Mutations in a nanobody designed against a DUF465 domain-containing protein

The target is a DUF465 domain-containing protein from Acidobacteriota.

Target sequence: MPSRPSLPTFPSAAGGAACQSVRGGLTDEEVAIAREIRALKEEERALRRALREAERDQRPALQARLAALRAQGLELVARREEARHRRMVLLGHEAP

Starting nanobody, numbered sequentially along the chain: EVQLVESGGGLVQAGGSLRLSCVASGIDVRISIMAWYRQPPGNERDWVATIARRGTVYADSVKGRFTVSRDNAKNTLYLQMNSLEPEDTATYYCWDLNDDIWGQGTLVTVSS

Predicted structure:
Amino acid sequence: MPSRPSLPTFPSAAGGAACQSVRGGLTDEEVAIAREIRALKEEERALRRALREAERDQRPALQARLAALRAQGLELVARREEARHRRMVLLGHEAP
Amino acid sequence: EVQLVESGGGLVQAGGSLRLSCVASGIDVRISIMAWYRQPPGNERDWVATIARRGTVYADSVKGRFTVSRDNAKNTLYLQMNSLEPEDTATYYCWDLNDDIWGQGTLVTVSS
Repeated sequence: MPSRPSLPTFPSAAGGAACQSVRGGLTDEEVAIAREIRALKEEERALRRALREAERDQRPALQARLAALRAQGLELVARREEARHRRMVLLGHEAP
Repeated sequence: EVQLVESGGGLVQAGGSLRLSCVASGIDVRISIMAWYRQPPGNERDWVATIARRGTVYADSVKGRFTVSRDNAKNTLYLQMNSLEPEDTATYYCWDLNDDIWGQGTLVTVSS
């Protein structure tokens, strides 16, 4: 017998995600995360400049803030990948 | 006790100008590293500008339109906002790095 496609491979959740708008090949969710990442990178540059000019007693607080932004950046990158995957599942390119 | 109080928000038409104030107590704005952030309705907080001892760095979205300044006699940080756009609608907060303290915020609404 010829190989049949398995049962519809898209879970109900993939079908339920079809209502997001897409811009430039990205969903609204992906666009929002990209904006957050860009803003975070801009703030990071400002903190690095402030750190170069800082008095010694201000450096630990600046370094702690910079570390917090880097941790937030890792979370945002993970969220962006999850959003990309959701889009690819919706488009039939990846499994759930 | 460190406190920051923002004021000066309101309703303004696109293209207009508005000046926000952040009155500080318990810190010295001359030497503090401070910042402005904004939170658009239904969105996460966005960075606007950081003021350090030797200058100010601005987010690209506001550069050339917004200016931070200090009034040392009043221990106050200002945000002058020109050429306002509807996308500038947000609650604006000032922030002090050393104490990691925010003010209560002041709402700016820019209408078309």

All structures and binding outcomes described here come from computation, and none has been measured.

1. G55R, in CDR2, is superior to the starting design by the score. The glycine has no stable contact, whereas the arginine lies against target A50 and forms a salt bridge with target E53, which probably outweighs its nearness to the positive target R49. The pose shifts, and binder R53 gains a backbone hydrogen bond to target Q58. This variant becomes the working design.

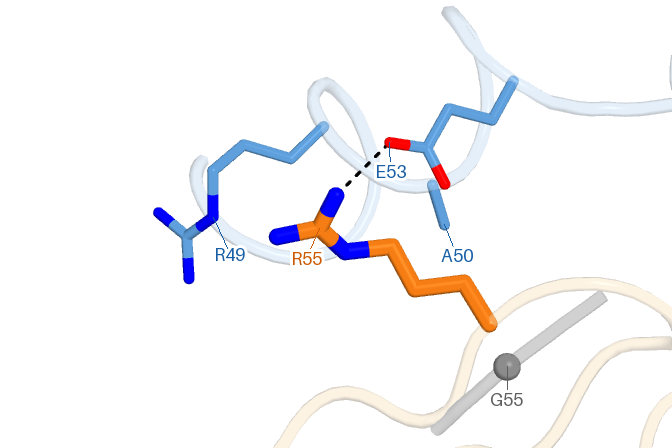
G55R near target R49, A50 and E53, with the old binder overlaid on the new pose, the old side chain gray, the new one orange and target residues blue. Throughout, dashed lines are the polar contacts of just the one model drawn; the text counts only contacts that most of the models share.

2. A59L/L97F, in CDR2 and CDR3, is far inferior to the working design. Binder A59 only grazes target E42, while binder L97 rests on target A61 and R65. The variant has no reliably predicted pose. Either larger side chain could crowd the interface, but their effects cannot be separated.

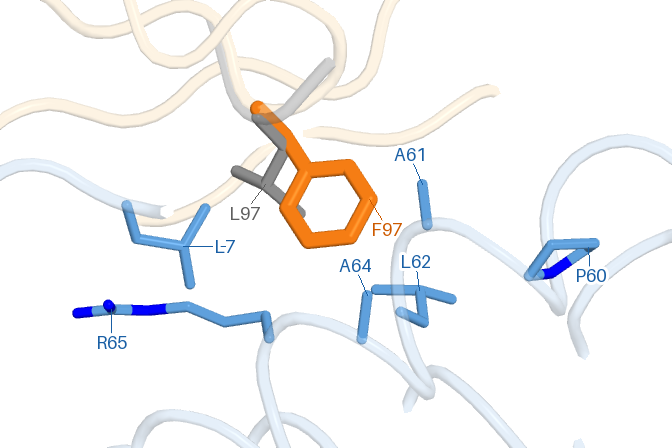
L97F near target A61, L62 and R65, overlaid on the earlier design's pose.

3. R53Q/D100G, in CDR2 and CDR3, also scores as far inferior. In the working design, binder R53 forms salt bridges with target E55 and D57, and binder D100 lies against target S6, L7 and P8. Glutamine lacks the charge and glycine has no side chain, so either loss could explain why no dependable pose emerges.

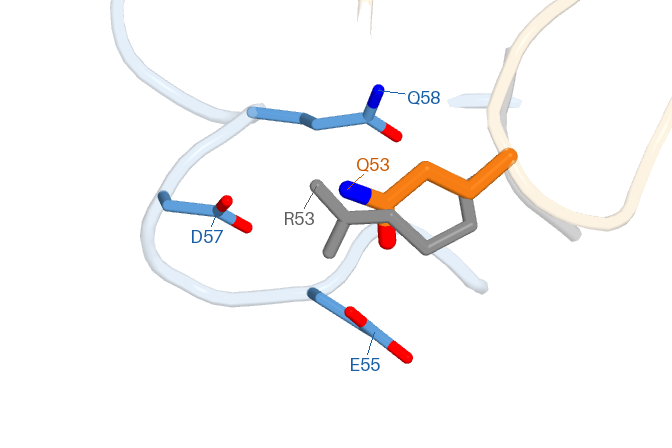
R53Q near target E55, D57 and Q58, overlaid on the earlier design's pose.

4. With I31V/L97K, in CDR1 and CDR3, the variant is far inferior by the score. Binder I31 hydrogen-bonds to target Q58 through the backbone, an interaction valine could in principle keep. Lysine replaces a nonpolar contact with a positive charge beside target R65, making it the likelier, though unproven, reason that the pose becomes uncertain.

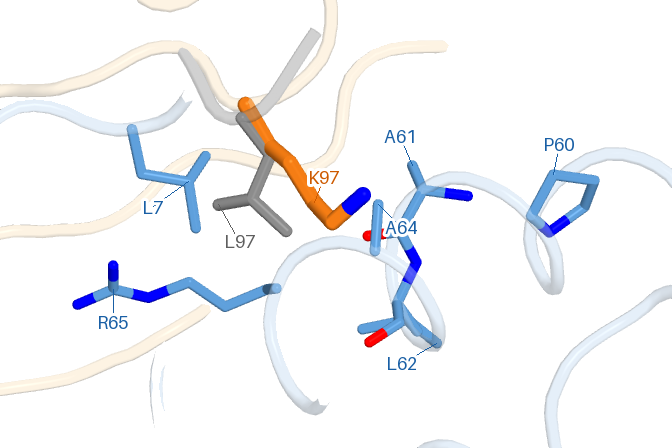
L97K near target A61, L62 and R65, overlaid on the earlier design's pose.

5. R55G/L97Y is far inferior to the working design. The reversion removes the salt bridge to target E53, and tyrosine puts a bulky ring where leucine meets target A61 and R65. No trustworthy pose results. Because the starting design docks with glycine at 55, suspicion falls mainly on the tyrosine.

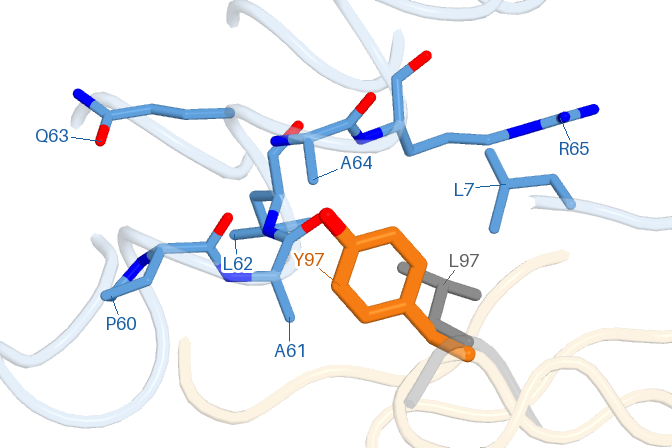
L97Y near target A61, L62 and R65, overlaid on the earlier design's pose.

6. The single CDR2 mutation R54N is far inferior by the score. Binder R54 lies against target E55 and forms a salt bridge with it. With the shorter, neutral asparagine, the nanobody cannot be placed reliably, suggesting that this acidic target loop needs the reach or charge of arginine.

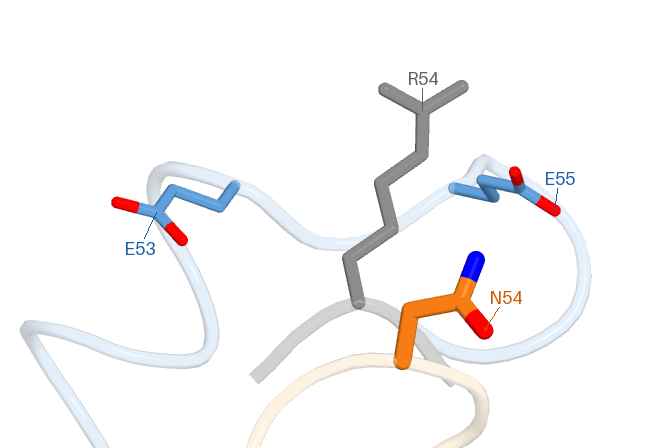
R54N near target E53 and E55, overlaid on the earlier design's pose.

7. L97G alone gives a far inferior variant. It removes the side chain that covers target A61 and R65, may also loosen CDR3, and leaves the pose unresolved. Together with the paired mutations to phenylalanine, lysine and tyrosine, this suggests that binder position 97 suits a medium-sized aliphatic residue.

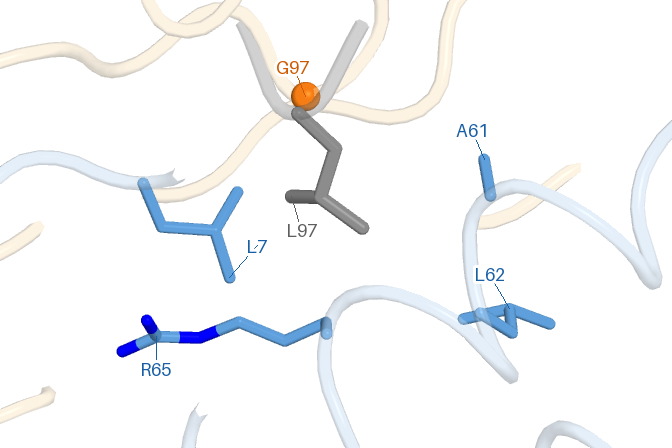
L97G near target L7, A61, L62 and R65, overlaid on the earlier design's pose.

8. R55H/V57F, both in CDR2, is far superior by the score. Valine at 57 reaches only target A46, while phenylalanine spans A46, R49 and A50, where the small alanines leave a helix surface open to a ring. Histidine trades the salt bridge with target E53 for a hydrogen bond and removes the like-charge pairing with target R49. The pose shifts, and binder R54 gains a backbone hydrogen bond to target E53. Either mutation may contribute, and both enter the working design.

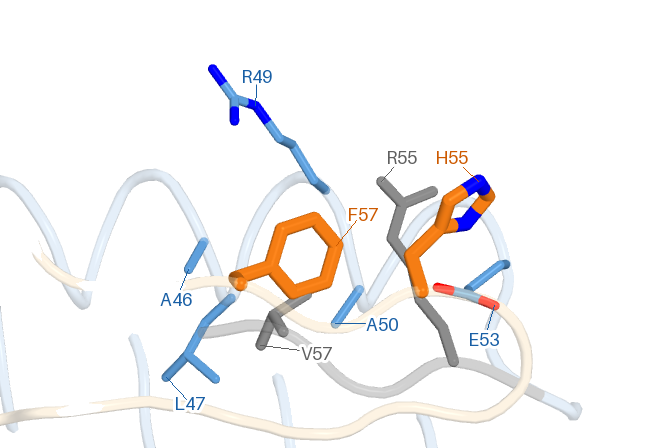
V57F and R55H near target A46, R49, A50 and E53.

9. I33T/F57D, in CDR1 and CDR2, is far inferior to this new working design. Binder I33 contacts target Q58 and L62, and binder F57 covers target A46, R49 and A50. Both become smaller and polar, and the loss of nonpolar surface at two sites plausibly explains the absence of a credible pose.

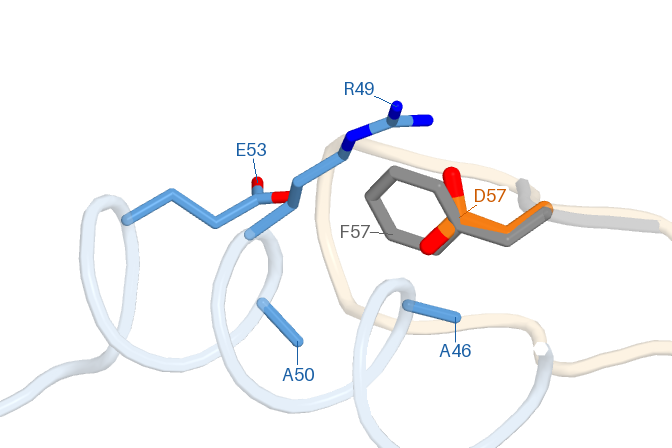
F57D near target A46, R49 and A50, overlaid on the earlier design's pose.

10. S32N/F57D, in the same two loops, is likewise far inferior. The complex persists in a shifted pose, with asparagine only brushing target Q58 where serine has no stable contact. Aspartate forms a salt bridge with target R49 but loses A50, and binder R53 no longer rests on target E55. The new ion pair seems a poor substitute for nonpolar coverage, although an effect of S32N cannot be excluded.

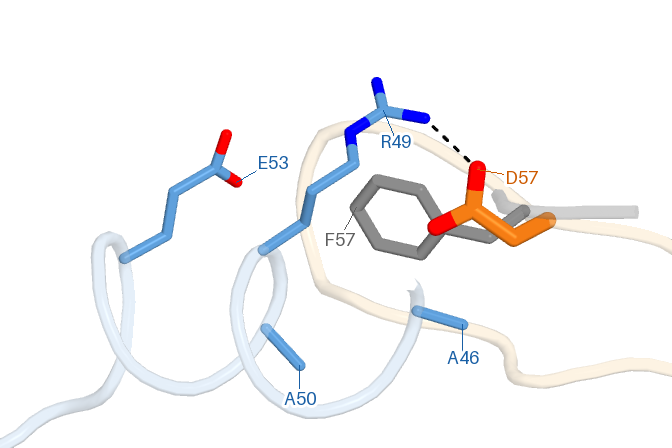
F57D near target A46, R49, A50 and E53.

11. By the score, H55S/N98I, in CDR2 and CDR3, is superior. Serine keeps the hydrogen bond to target E53 and adds another involving the backbone. Asparagine at 98 scarcely reaches target A61, whereas isoleucine sits against Q58, A61 and L62, a largely nonpolar patch that should suit it. As the pose shifts, binder L97 and D100 gain contacts with target R65, while binder Y37 loses its hydrogen bond to that residue. The credit cannot be divided, and the working design takes both mutations.

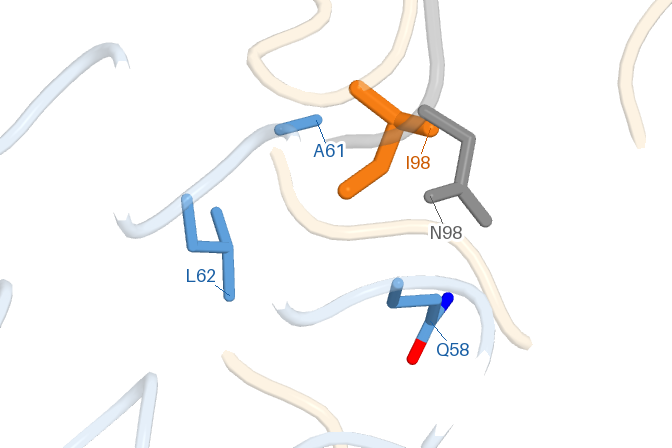
N98I near target Q58, A61 and L62.

12. S55Y is far inferior to the working design. The serine it replaces hydrogen-bonds to target E53, and with tyrosine no reliable pose is found. Arginine and histidine were accommodated in earlier designs, so size alone is an incomplete explanation. The long, rigid ring may fit poorly in the current arrangement of CDR2.

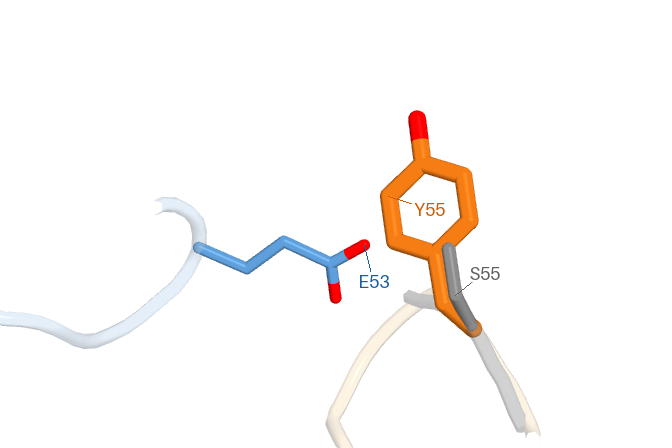
S55Y near target E53, overlaid on the earlier design's pose.

13. The CDR2 pair R53S/S55D scores as far inferior. It removes the salt bridge to target E55 and introduces an acid at the position facing target E53, both probably unfavorable at this negative patch. The nanobody docks elsewhere, with aspartate pairing with target R84 and R87 and serine just reaching target E81. Salt bridges in a different pose need not signal an improvement.

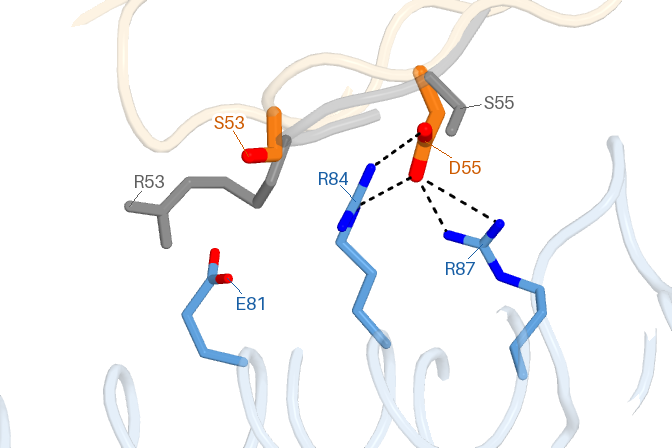
R53S and S55D near target E81, R84 and R87, with the old binder overlaid on the new pose.

14. W95K/I98M, both in CDR3, is inferior by the score. Tryptophan lies against target P5 and R65, but lysine finds no stable partner. The pose is different, with methionine on target A34, R35 and R38 instead of the patch around L62. Replacing a ring with a positive charge near target R65 may drive the move, though neither mutation is tested alone.

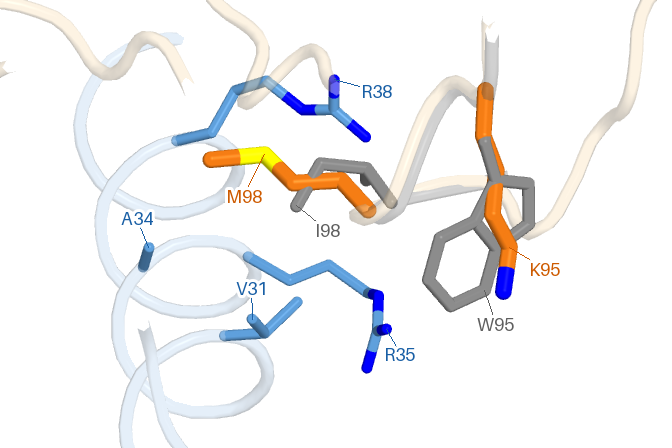
I98M and W95K with target A34, R35 and R38, the old binder overlaid on the new pose.

15. W95Y/I98Q is about level with the working design. Tyrosine keeps the contact with target R65 but not P5, and glutamine gives up target A61 and L62 while hydrogen-bonding to Q58. Binder Y37 regains its hydrogen bond to target R65, as binder L97 and D100 lose contacts there. These exchanges appear to balance, and the mutations are not adopted.

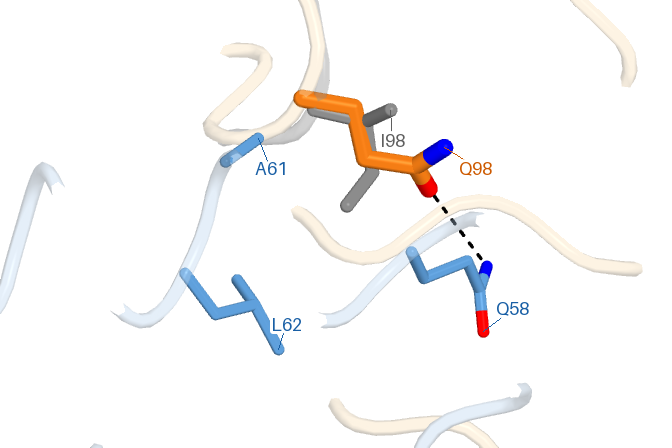
I98Q near target Q58, A61 and L62.

16. R53N, in CDR2, is far inferior by the score. Binder R53 lies across target E53 and E55 and forms a salt bridge with the latter. Asparagine has neither its length nor its charge, and the pose becomes uncertain. This single mutation implicates the arginine directly, consistent with the paired variants containing glutamine or serine here.

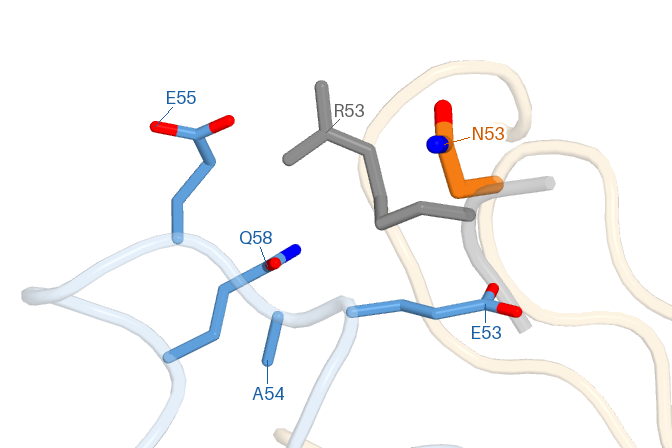
R53N near target E53, A54, E55 and Q58, overlaid on the earlier design's pose.

17. S32Y/F57L, in CDR1 and CDR2, scores about the same as the working design. Tyrosine, like serine, makes only glancing contact with target Q58. Leucine retains target A46 and R49 but not A50, and binder I98 loses target A61. Position 57 therefore seems to accept a sizeable nonpolar residue without requiring a ring. The working design is unchanged.

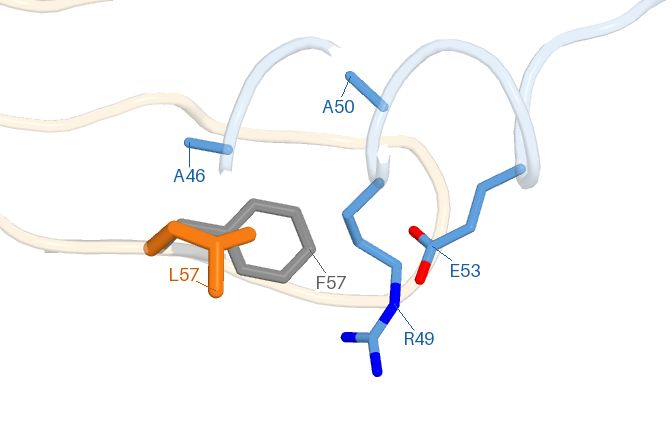
F57L near target A46, R49, A50 and E53.

The best design overall is variant 11, which carries G55S/V57F/N98I. It is far superior to the starting design by the score, and its interface is predicted with confidence.

Final sequence: EVQLVESGGGLVQAGGSLRLSCVASGIDVRISIMAWYRQPPGNERDWVATIARRSTFYADSVKGRFTVSRDNAKNTLYLQMNSLEPEDTATYYCWDLIDDIWGQGTLVTVSS

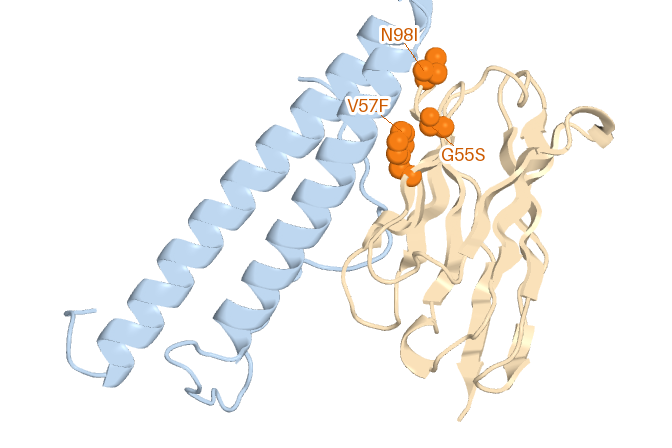
The whole final complex, with the target pale blue, the binder pale orange and side chains that differ from the start shown as orange spheres.

For this target, the predictions favor a CDR2 that complements the acidic E53 and E55, with arginines at binder positions 53 and 54 and a hydrogen-bonding residue such as serine at 55. The target helix around A46, R49 and A50 favors phenylalanine or leucine at binder position 57. Near target Q58, A61, L62 and R65, the preferred CDR3 has leucine at 97, an aromatic residue at 95 and isoleucine at 98, although glutamine at 98 is tolerated alongside tyrosine at 95. Binder Y37 and W47, never varied, complete the modelled interface at target E42, E43 and A46.

The predictions argue against short, neutral residues at binder positions 53 and 54, tyrosine at 55 and glycine at 97. On the weaker evidence of paired mutations, they also disfavor aspartate at 55 or 57, lysine at 95 or 97, and aromatic rings at 97.